# Editing an antibody Fv against a staphylococcal anti-sigma-B factor antagonist

The target is the anti-sigma-B factor antagonist of *Staphylococcus aureus*.

Target sequence (residues unprefixed): MNLNIETTTQDKFYEVKVGGELDVYTVPELEEVLTPMRQDGTRDIYVNLENVSYMDSTGLGLFVGTLKALNQNDKELYILGVSDRIGRLFEITGLKDLMHVNEGTEVE

Starting Fv (heavy H: and light L:, each numbered sequentially): VH: EVQLVESGGGLVKPGGSLRLSCAASGFFFEVDPMHWVRQTPEKRLEWVATIRASDGTTYFPDSVKGRFTISRDNAKNSLYLQMNSLRAEDTAVYYCARLGAGYSYYGYNDMDVWGQGTTVTVSS VL: DIVMTQTPLSLSVTPGQPASISCKSSQRVYQVGGYYFLNWYLQKPGQSPQLLIYYASTRASGVPDRFSGSGSGTDFTLKISRVEAEDVGVYYCMQFSPDSITFGGGTKVEIK

Modelled complex:
Amino acid sequence: MNLNIETTTQDKFYEVKVGGELDVYTVPELEEVLTPMRQDGTRDIYVNLENVSYMDSTGLGLFVGTLKALNQNDKELYILGVSDRIGRLFEITGLKDLMHVNEGTEVE
Amino acid sequence: EVQLVESGGGLVKPGGSLRLSCAASGFFFEVDPMHWVRQTPEKRLEWVATIRASDGTTYFPDSVKGRFTISRDNAKNSLYLQMNSLRAEDTAVYYCARLGAGYSYYGYNDMDVWGQGTTVTVSS
Amino acid sequence: DIVMTQTPLSLSVTPGQPASISCKSSQRVYQVGGYYFLNWYLQKPGQSPQLLIYYASTRASGVPDRFSGSGSGTDFTLKISRVEAEDVGVYYCMQFSPDSITFGGGTKVEIK
Repeated sequence: MNLNIETTTQDKFYEVKVGGELDVYTVPELEEVLTPMRQDGTRDIYVNLENVSYMDSTGLGLFVGTLKALNQNDKELYILGVSDRIGRLFEITGLKDLMHVNEGTEVE
Repeated sequence: EVQLVESGGGLVKPGGSLRLSCAASGFFFEVDPMHWVRQTPEKRLEWVATIRASDGTTYFPDSVKGRFTISRDNAKNSLYLQMNSLRAEDTAVYYCARLGAGYSYYGYNDMDVWGQGTTVTVSS
Repeated sequence: DIVMTQTPLSLSVTPGQPASISCKSSQRVYQVGGYYFLNWYLQKPGQSPQLLIYYASTRASGVPDRFSGSGSGTDFTLKISRVEAEDVGVYYCMQFSPDSITFGGGTKVEIK
């Protein structure tokens, strides 16, 4: 039930790679990582979910909260590496209209 | 207007079977784990089943494992509990519930959602 | 199996006075960082349970600030700073972990 979380600070964005399952039991760990990043007003955030095997509404709620905080400072949230199963969650909730899902998968 | 409505309760003899249904509305049912929790006549609350969202993984306490099955139909926004080999101690009000914080139609939502309950009585 | 023990079993409280409910677990409650996976619920007469507190100390949306939760490890407390008539009902603690969910036996709160 633990997450793997790897963070990298780049000049213009934070990169956060997540592995494991995102649910009520693991989201607090990721929230502790994302909170200072989304509040400092300096960078966009890229969250890579390629190694996430399960996600539910708890994970979606964390990303909505992160997006709202980022937008207050004119920053954006990018979600990368989303599987078809997890991508469906973003699609049916309409969150693909609010945040960048599988955009910029080729980082330069 | 998030709502869960249980149905299918009734009187059943020991050893019998019963299927409960729960209709969900006002939220994105497909993205939420769902639970059944029962309240005994003594007012104890007991968890009886969980089904996860995207992968459908299920969990049960030992007291009902092997006798109860939980399922969901995301196209119908419906949750089910199949109860077999019923015993007197299974007599309770059965609630379907969405436990814990999550995403909703209104965005952020950290409140549970519980139905009104359906009564199951197992008696000779 | 985790057993959750609540005390007292019932309280009769003069309106405006404080109330305190204890919840003790037989094992450490599941924890990530500073977040204990322990909730408090109120079941008002004739209603389904409703969430008051999650992660031991965080109030759910819309819950008045007279409710507060605290505790760690195996010992948790719900406090109501000034009991009001609408607070009548049965209070339950609940621990949750990846493989089990367990409720306390309940504490009935009445106005005297």

All structures and outcomes here are computed predictions, not laboratory measurements.

## 1. H:S54→L / L:Y30→R

H:S54, in CDR-H2, hydrogen-bonds to the backbone of the target's M55 and touches R85. L:Y30, in CDR-L1, rests on Y25.

At a glance, this pair seems to help predicted binding greatly, and it becomes the running best. H:L54 gives up the hydrogen bond to lie against Y54 and L89, while L:R30 touches M1. Elsewhere, H:R52 gains a salt bridge to D23. Leucine plausibly suits its aromatic and aliphatic neighbors, but either edit could account for the gain.

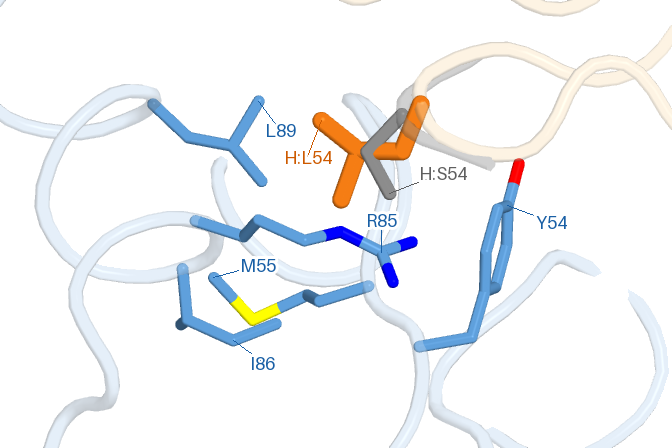
H:S54→L near Y54, M55, R85 and L89, with the old side chain gray, the new one orange and target residues blue. These views use one predicted model apiece and draw its polar contacts as dashes; only those that persist from model to model count as bonds in the text.

## 2. H:L54→D

Aspartate replaces the leucine lying against Y54 and L89.

The binder probably ends up binding worse in the model, so leucine stays. H:D54 forms salt bridges with R85 and R88, but leaves Y54 and L89, and H:E30 loses its own bridge to R88. Charge pairs must compete with water, so they may not repay the lost nonpolar contact.

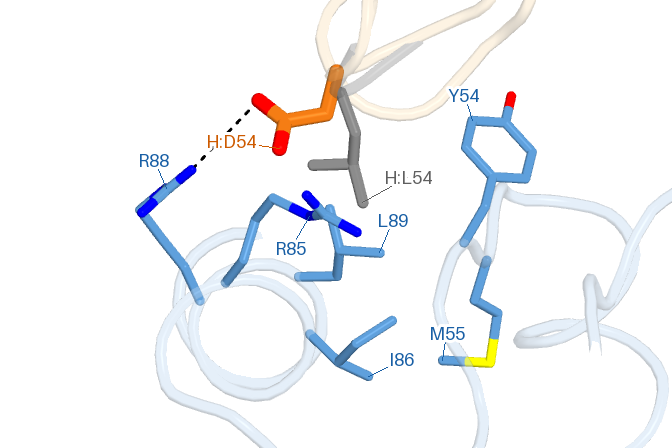
H:L54→D among Y54, R85, R88 and L89.

## 3. L:V32→S / L:G33→A

In CDR-L1, L:V32 contacts P28 and E29 on a target helix, and L:G33 grazes E32.

For this variant, the interface is predicted to bind about the same, and neither edit is kept. Both new residues touch P28. The added methyl at one position may offset the smaller side chain at the other.

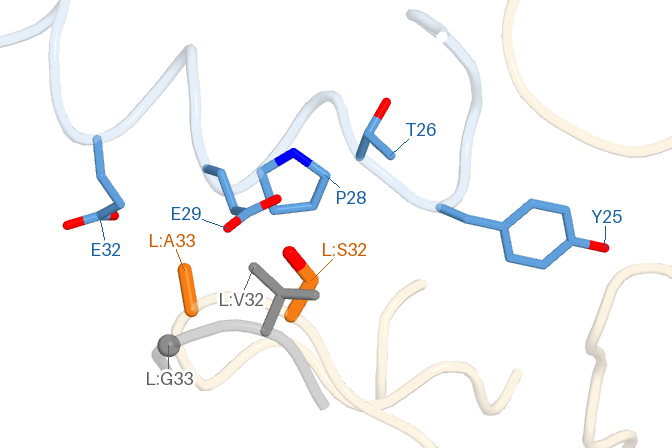
L:V32→S / L:G33→A beside P28, E29 and E32.

## 4. L:S97→W

L:S97, in CDR-L3, hydrogen-bonds to Y25 through its backbone.

The computed binding verdict is slightly favorable, and tryptophan joins the running best. L:W97 lies against M1 and Y25, while L:R30 leaves M1. The broad indole can cover more surface than serine, though partly taking over another residue's contact may limit the benefit.

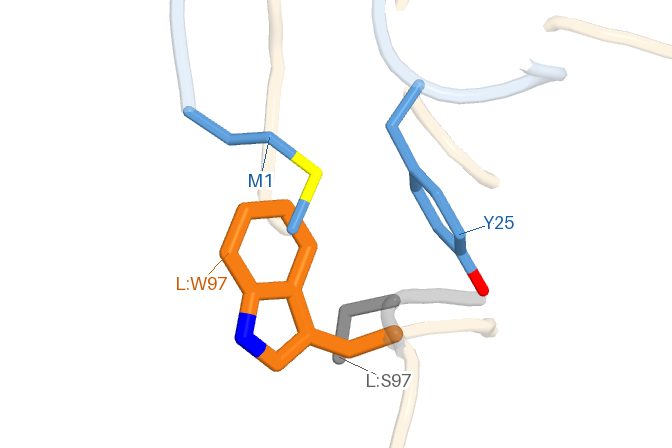
L:S97→W beside M1 and Y25.

## 5. H:F28→Y / H:L54→D

H:F28, in CDR-H1, rests on I92 and T93. H:L54 now touches Y54, R85 and L89.

Introduce both edits and you get no real shift in predicted binding, so the running best stands. H:Y28 keeps the same partners, presumably because the ring is preserved. H:D54 bridges to R85 and leaves Y54 and L89. The contacts do not clearly explain why aspartate is tolerated better here than alone.

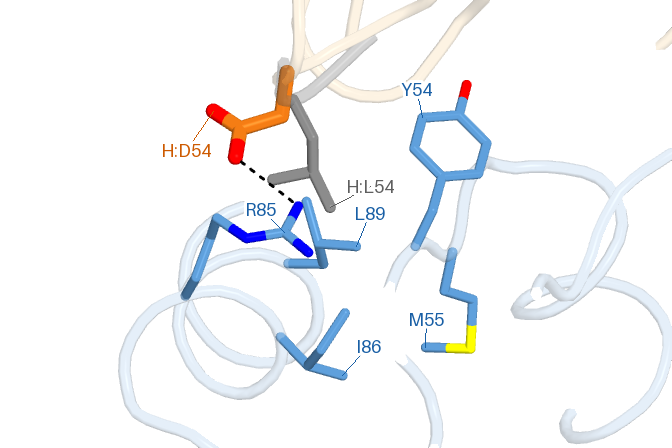
H:L54→D near Y54, R85 and L89.

## 6. H:F28→Y / H:L54→D / H:Y108→F

The same two edits, at the I92/T93 and Y54/R85/L89 patches, come with one at H:Y108, a CDR-H3 residue with no stable target contact.

This variant is predicted to leave the binder less able to bind, and it is dropped. H:Y28 keeps its partners and H:F108 finds none. H:D54 touches R85 without a salt bridge, and L:W97 loses its packing against Y25. Surrendering leucine's contacts with no charge pair in return may contribute to the decline.

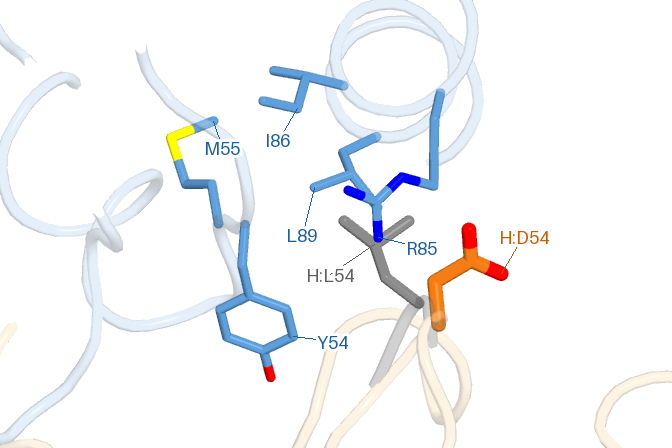
H:L54→D with Y54, M55, R85 and L89 around it.

## 7. H:Y108→F

This time the only edit removes the hydroxyl from H:Y108, which has no lasting partner on the target.

On a quick look, it seems binding-neutral in the model, and it is not kept. H:F108 reaches L60, G61, V64, T93 and L95, while other CDR-H3 contacts shift. Since phenylalanine makes none of these contacts in variant 6, the loop may have alternative arrangements of similar worth.

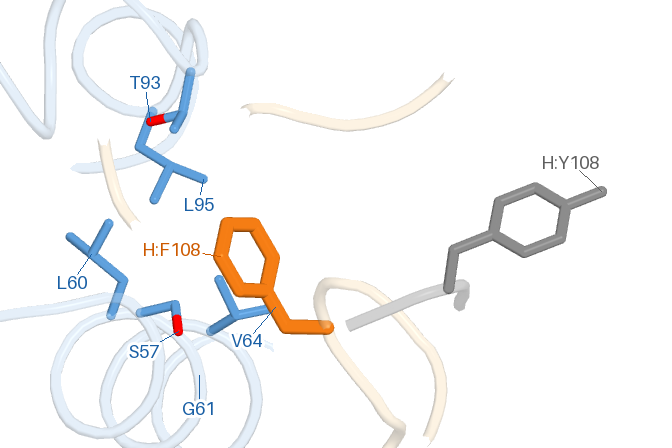
H:Y108→F near L60, V64, T93 and L95, with the old binder overlaid on the new pose.

## 8. H:Y108→F / L:G33→A / L:Y35→K

Neither H:Y108 nor L:G33 consistently touches the target at this point. L:Y35, in CDR-L1, lies against P28 and E32.

The binder ends up with slightly better predicted binding, and all three edits enter the running best. L:A33 touches P28 and E32, L:K35 retains P28, and H:F108 has no stable contact. The H:R52 bridge to D23, absent since variant 4, returns. Alanine may fill a small gap, and lysine may suit the acidic helix despite forming no salt bridge, but neither effect is isolated.

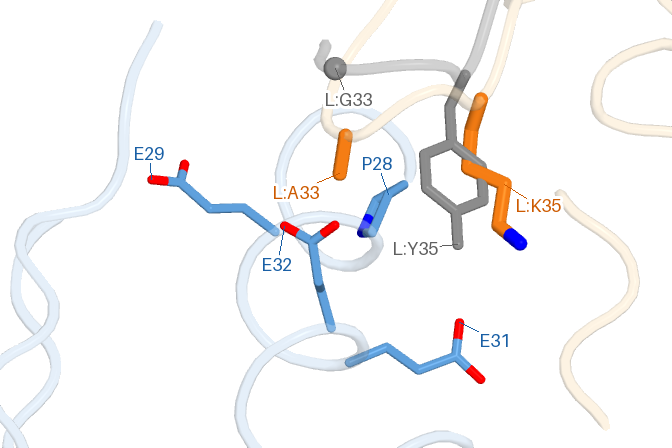
L:Y35→K / L:G33→A facing P28, E29, E31 and E32.

## 9. H:E30→I / L:F96→L

H:E30, in CDR-H1, forms a salt bridge with R88 and touches I92. L:F96, in CDR-L3, sits against V24 and Y25.

For this variant, the modelled interface binds worse, and both edits are discarded. H:I30 keeps I92 but cannot pair with the arginine, and L:L96 only brushes Y25. H:V31 also loses L60 and I92. The missing charge, the missing ring or both could be responsible.

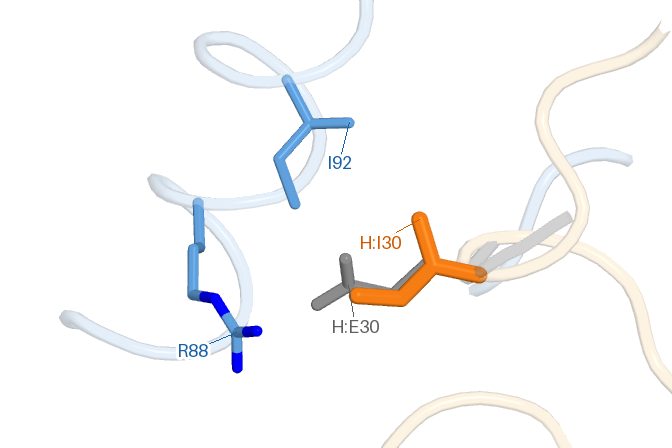
H:E30→I next to R88 and I92.

## 10. H:Y105→T

H:Y105, in CDR-H3, lies along a helix at S57, G61 and V64.

The predicted binding verdict is neutral, so tyrosine stays. H:T105 touches S57, L60 and T93. Its neighbors H:S104 and H:Y106 gain backbone hydrogen bonds to G61 and K68, while the salt bridges to R88 and D23 disappear. These gains and losses may roughly cancel.

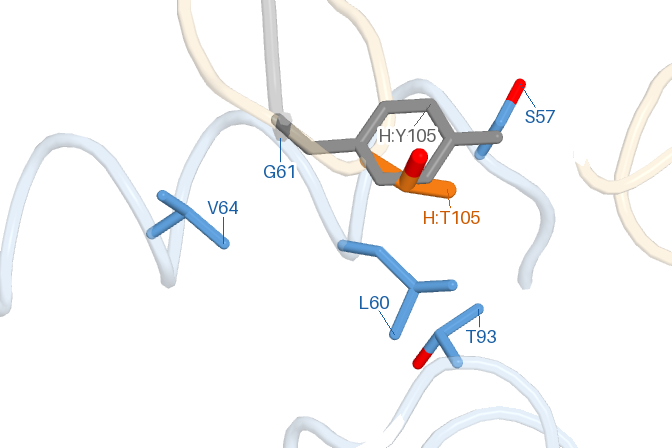
H:Y105→T among S57, L60, G61, V64 and T93.

## 11. H:S104→E / L:K35→Y

H:S104, in CDR-H3, grazes G61, and L:K35 touches P28.

Make these edits and expected binding hardly shifts, leaving the running best unchanged. H:E104 only skims G61, V64 and K68, forming no salt bridge. The restored L:Y35 touches P28 and hydrogen-bonds to E32. This suggests that lysine is not essential there, although the accompanying edit clouds the comparison.

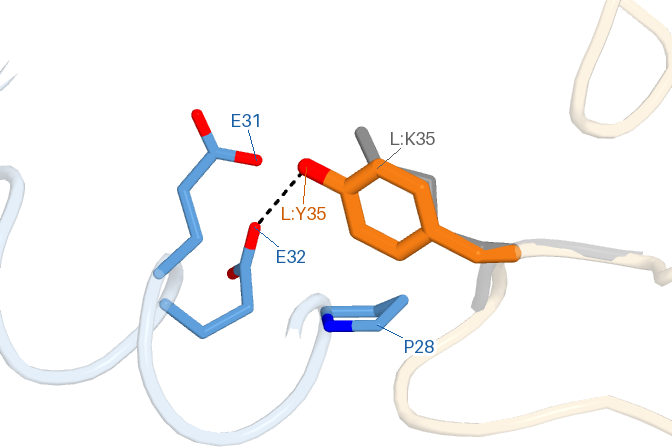
L:K35→Y beside P28, E31 and E32.

## 12. L:A33→H

L:A33 sits against P28 and E32.

Histidine is predicted to leave the binder about as able to bind, and alanine is retained. L:H33 touches only E32. The position appears to have room for a larger side chain without rewarding it.

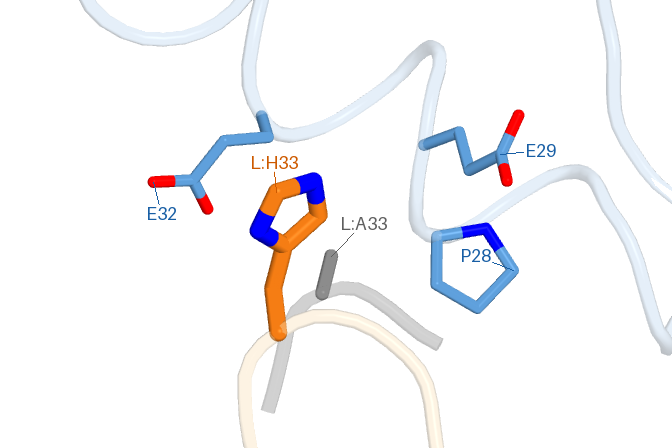
L:A33→H near P28, E29 and E32.

## 13. H:V31→N / H:L54→I / L:K35→M

H:V31, in CDR-H1, shares a backbone hydrogen bond with S57 and nestles among S57, L60, L89, I92 and T93. H:L54 contacts Y54 and L89, and L:K35 contacts P28.

On a first pass, this trio seems to hurt predicted binding severely, and it is dropped. No reliable bound arrangement emerges, so the new contacts cannot be read. Polar asparagine in a largely hydrophobic pocket is a reasonable suspect, but isoleucine's different branching or the methionine could also matter.

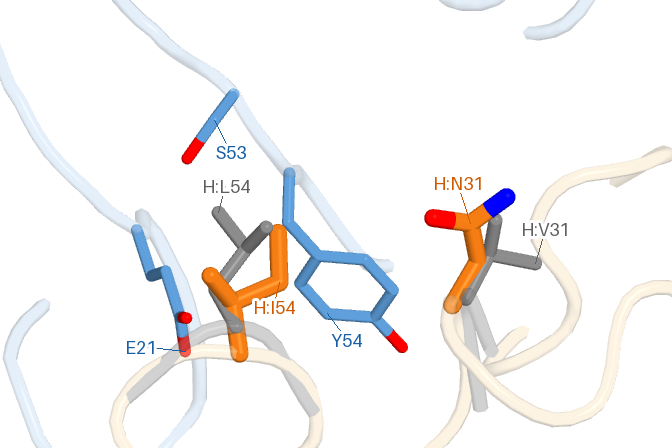
H:L54→I / H:V31→N with E21, S53 and Y54, the old binder overlaid on the new pose.

## 14. H:D55→E

H:D55, in CDR-H2, touches Y54 and sits near E21, another negative charge.

The binder ends up binding about as well as before in the model, so aspartate stays. H:E55 has no stable target contact, and H:L54 leaves Y54. Relief from repulsion may be balanced by lost packing.

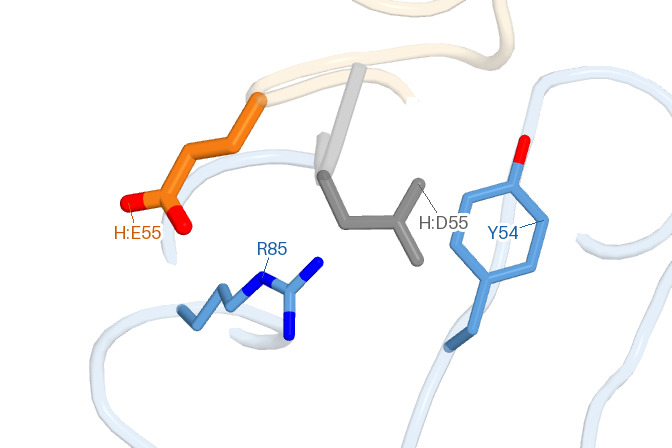
H:D55→E near Y54 and R85.

## The resulting design

The overall best is variant 8, predicted to bind far better than the start and modelled with a confident interface. It carries H:S54→L / H:Y108→F / L:Y30→R / L:G33→A / L:Y35→K / L:S97→W.

Final sequences: VH: EVQLVESGGGLVKPGGSLRLSCAASGFFFEVDPMHWVRQTPEKRLEWVATIRALDGTTYFPDSVKGRFTISRDNAKNSLYLQMNSLRAEDTAVYYCARLGAGYSYYGFNDMDVWGQGTTVTVSS VL: DIVMTQTPLSLSVTPGQPASISCKSSQRVRQVAGKYFLNWYLQKPGQSPQLLIYYASTRASGVPDRFSGSGSGTDFTLKISRVEAEDVGVYYCMQFWPDSITFGGGTKVEIK

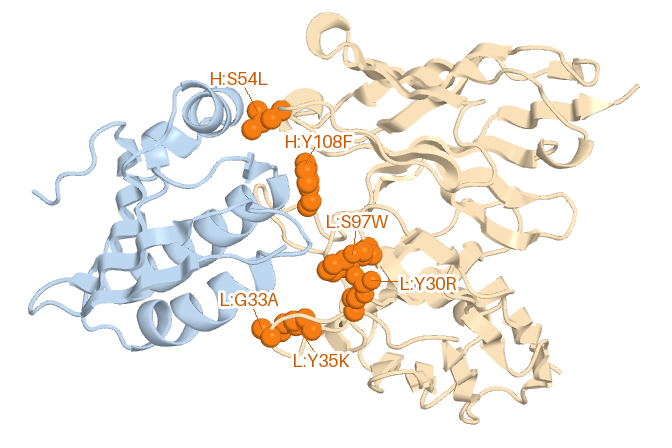
The whole final complex, with the target pale blue, the binder pale orange and side chains that differ from the start as orange spheres.

## What this target wants

The predictions favor nonpolar packing flanked by complementary charges. On the heavy chain, that means valine at H:31 among L60, L89 and I92, and leucine at H:54 against Y54 and L89. Around them, H:E30 pairs with R88, and H:R52 with E21 and D23. On the light chain, the favored design places aromatic rings at L:96 and L:97 around Y25. Tryptophan's slight gain is isolated, whereas most other preferences are inferred from combined edits or contacts.

The predictions are more permissive at H:55, H:105, H:108, L:33 and L:35, where new contacts need not improve computed binding. They give no reason to trade H:L54 for aspartate, even when it forms salt bridges. They disfavor removing the H:30 charge together with the L:96 ring, and most strongly the combination that makes H:31 polar while also altering H:54 and L:35.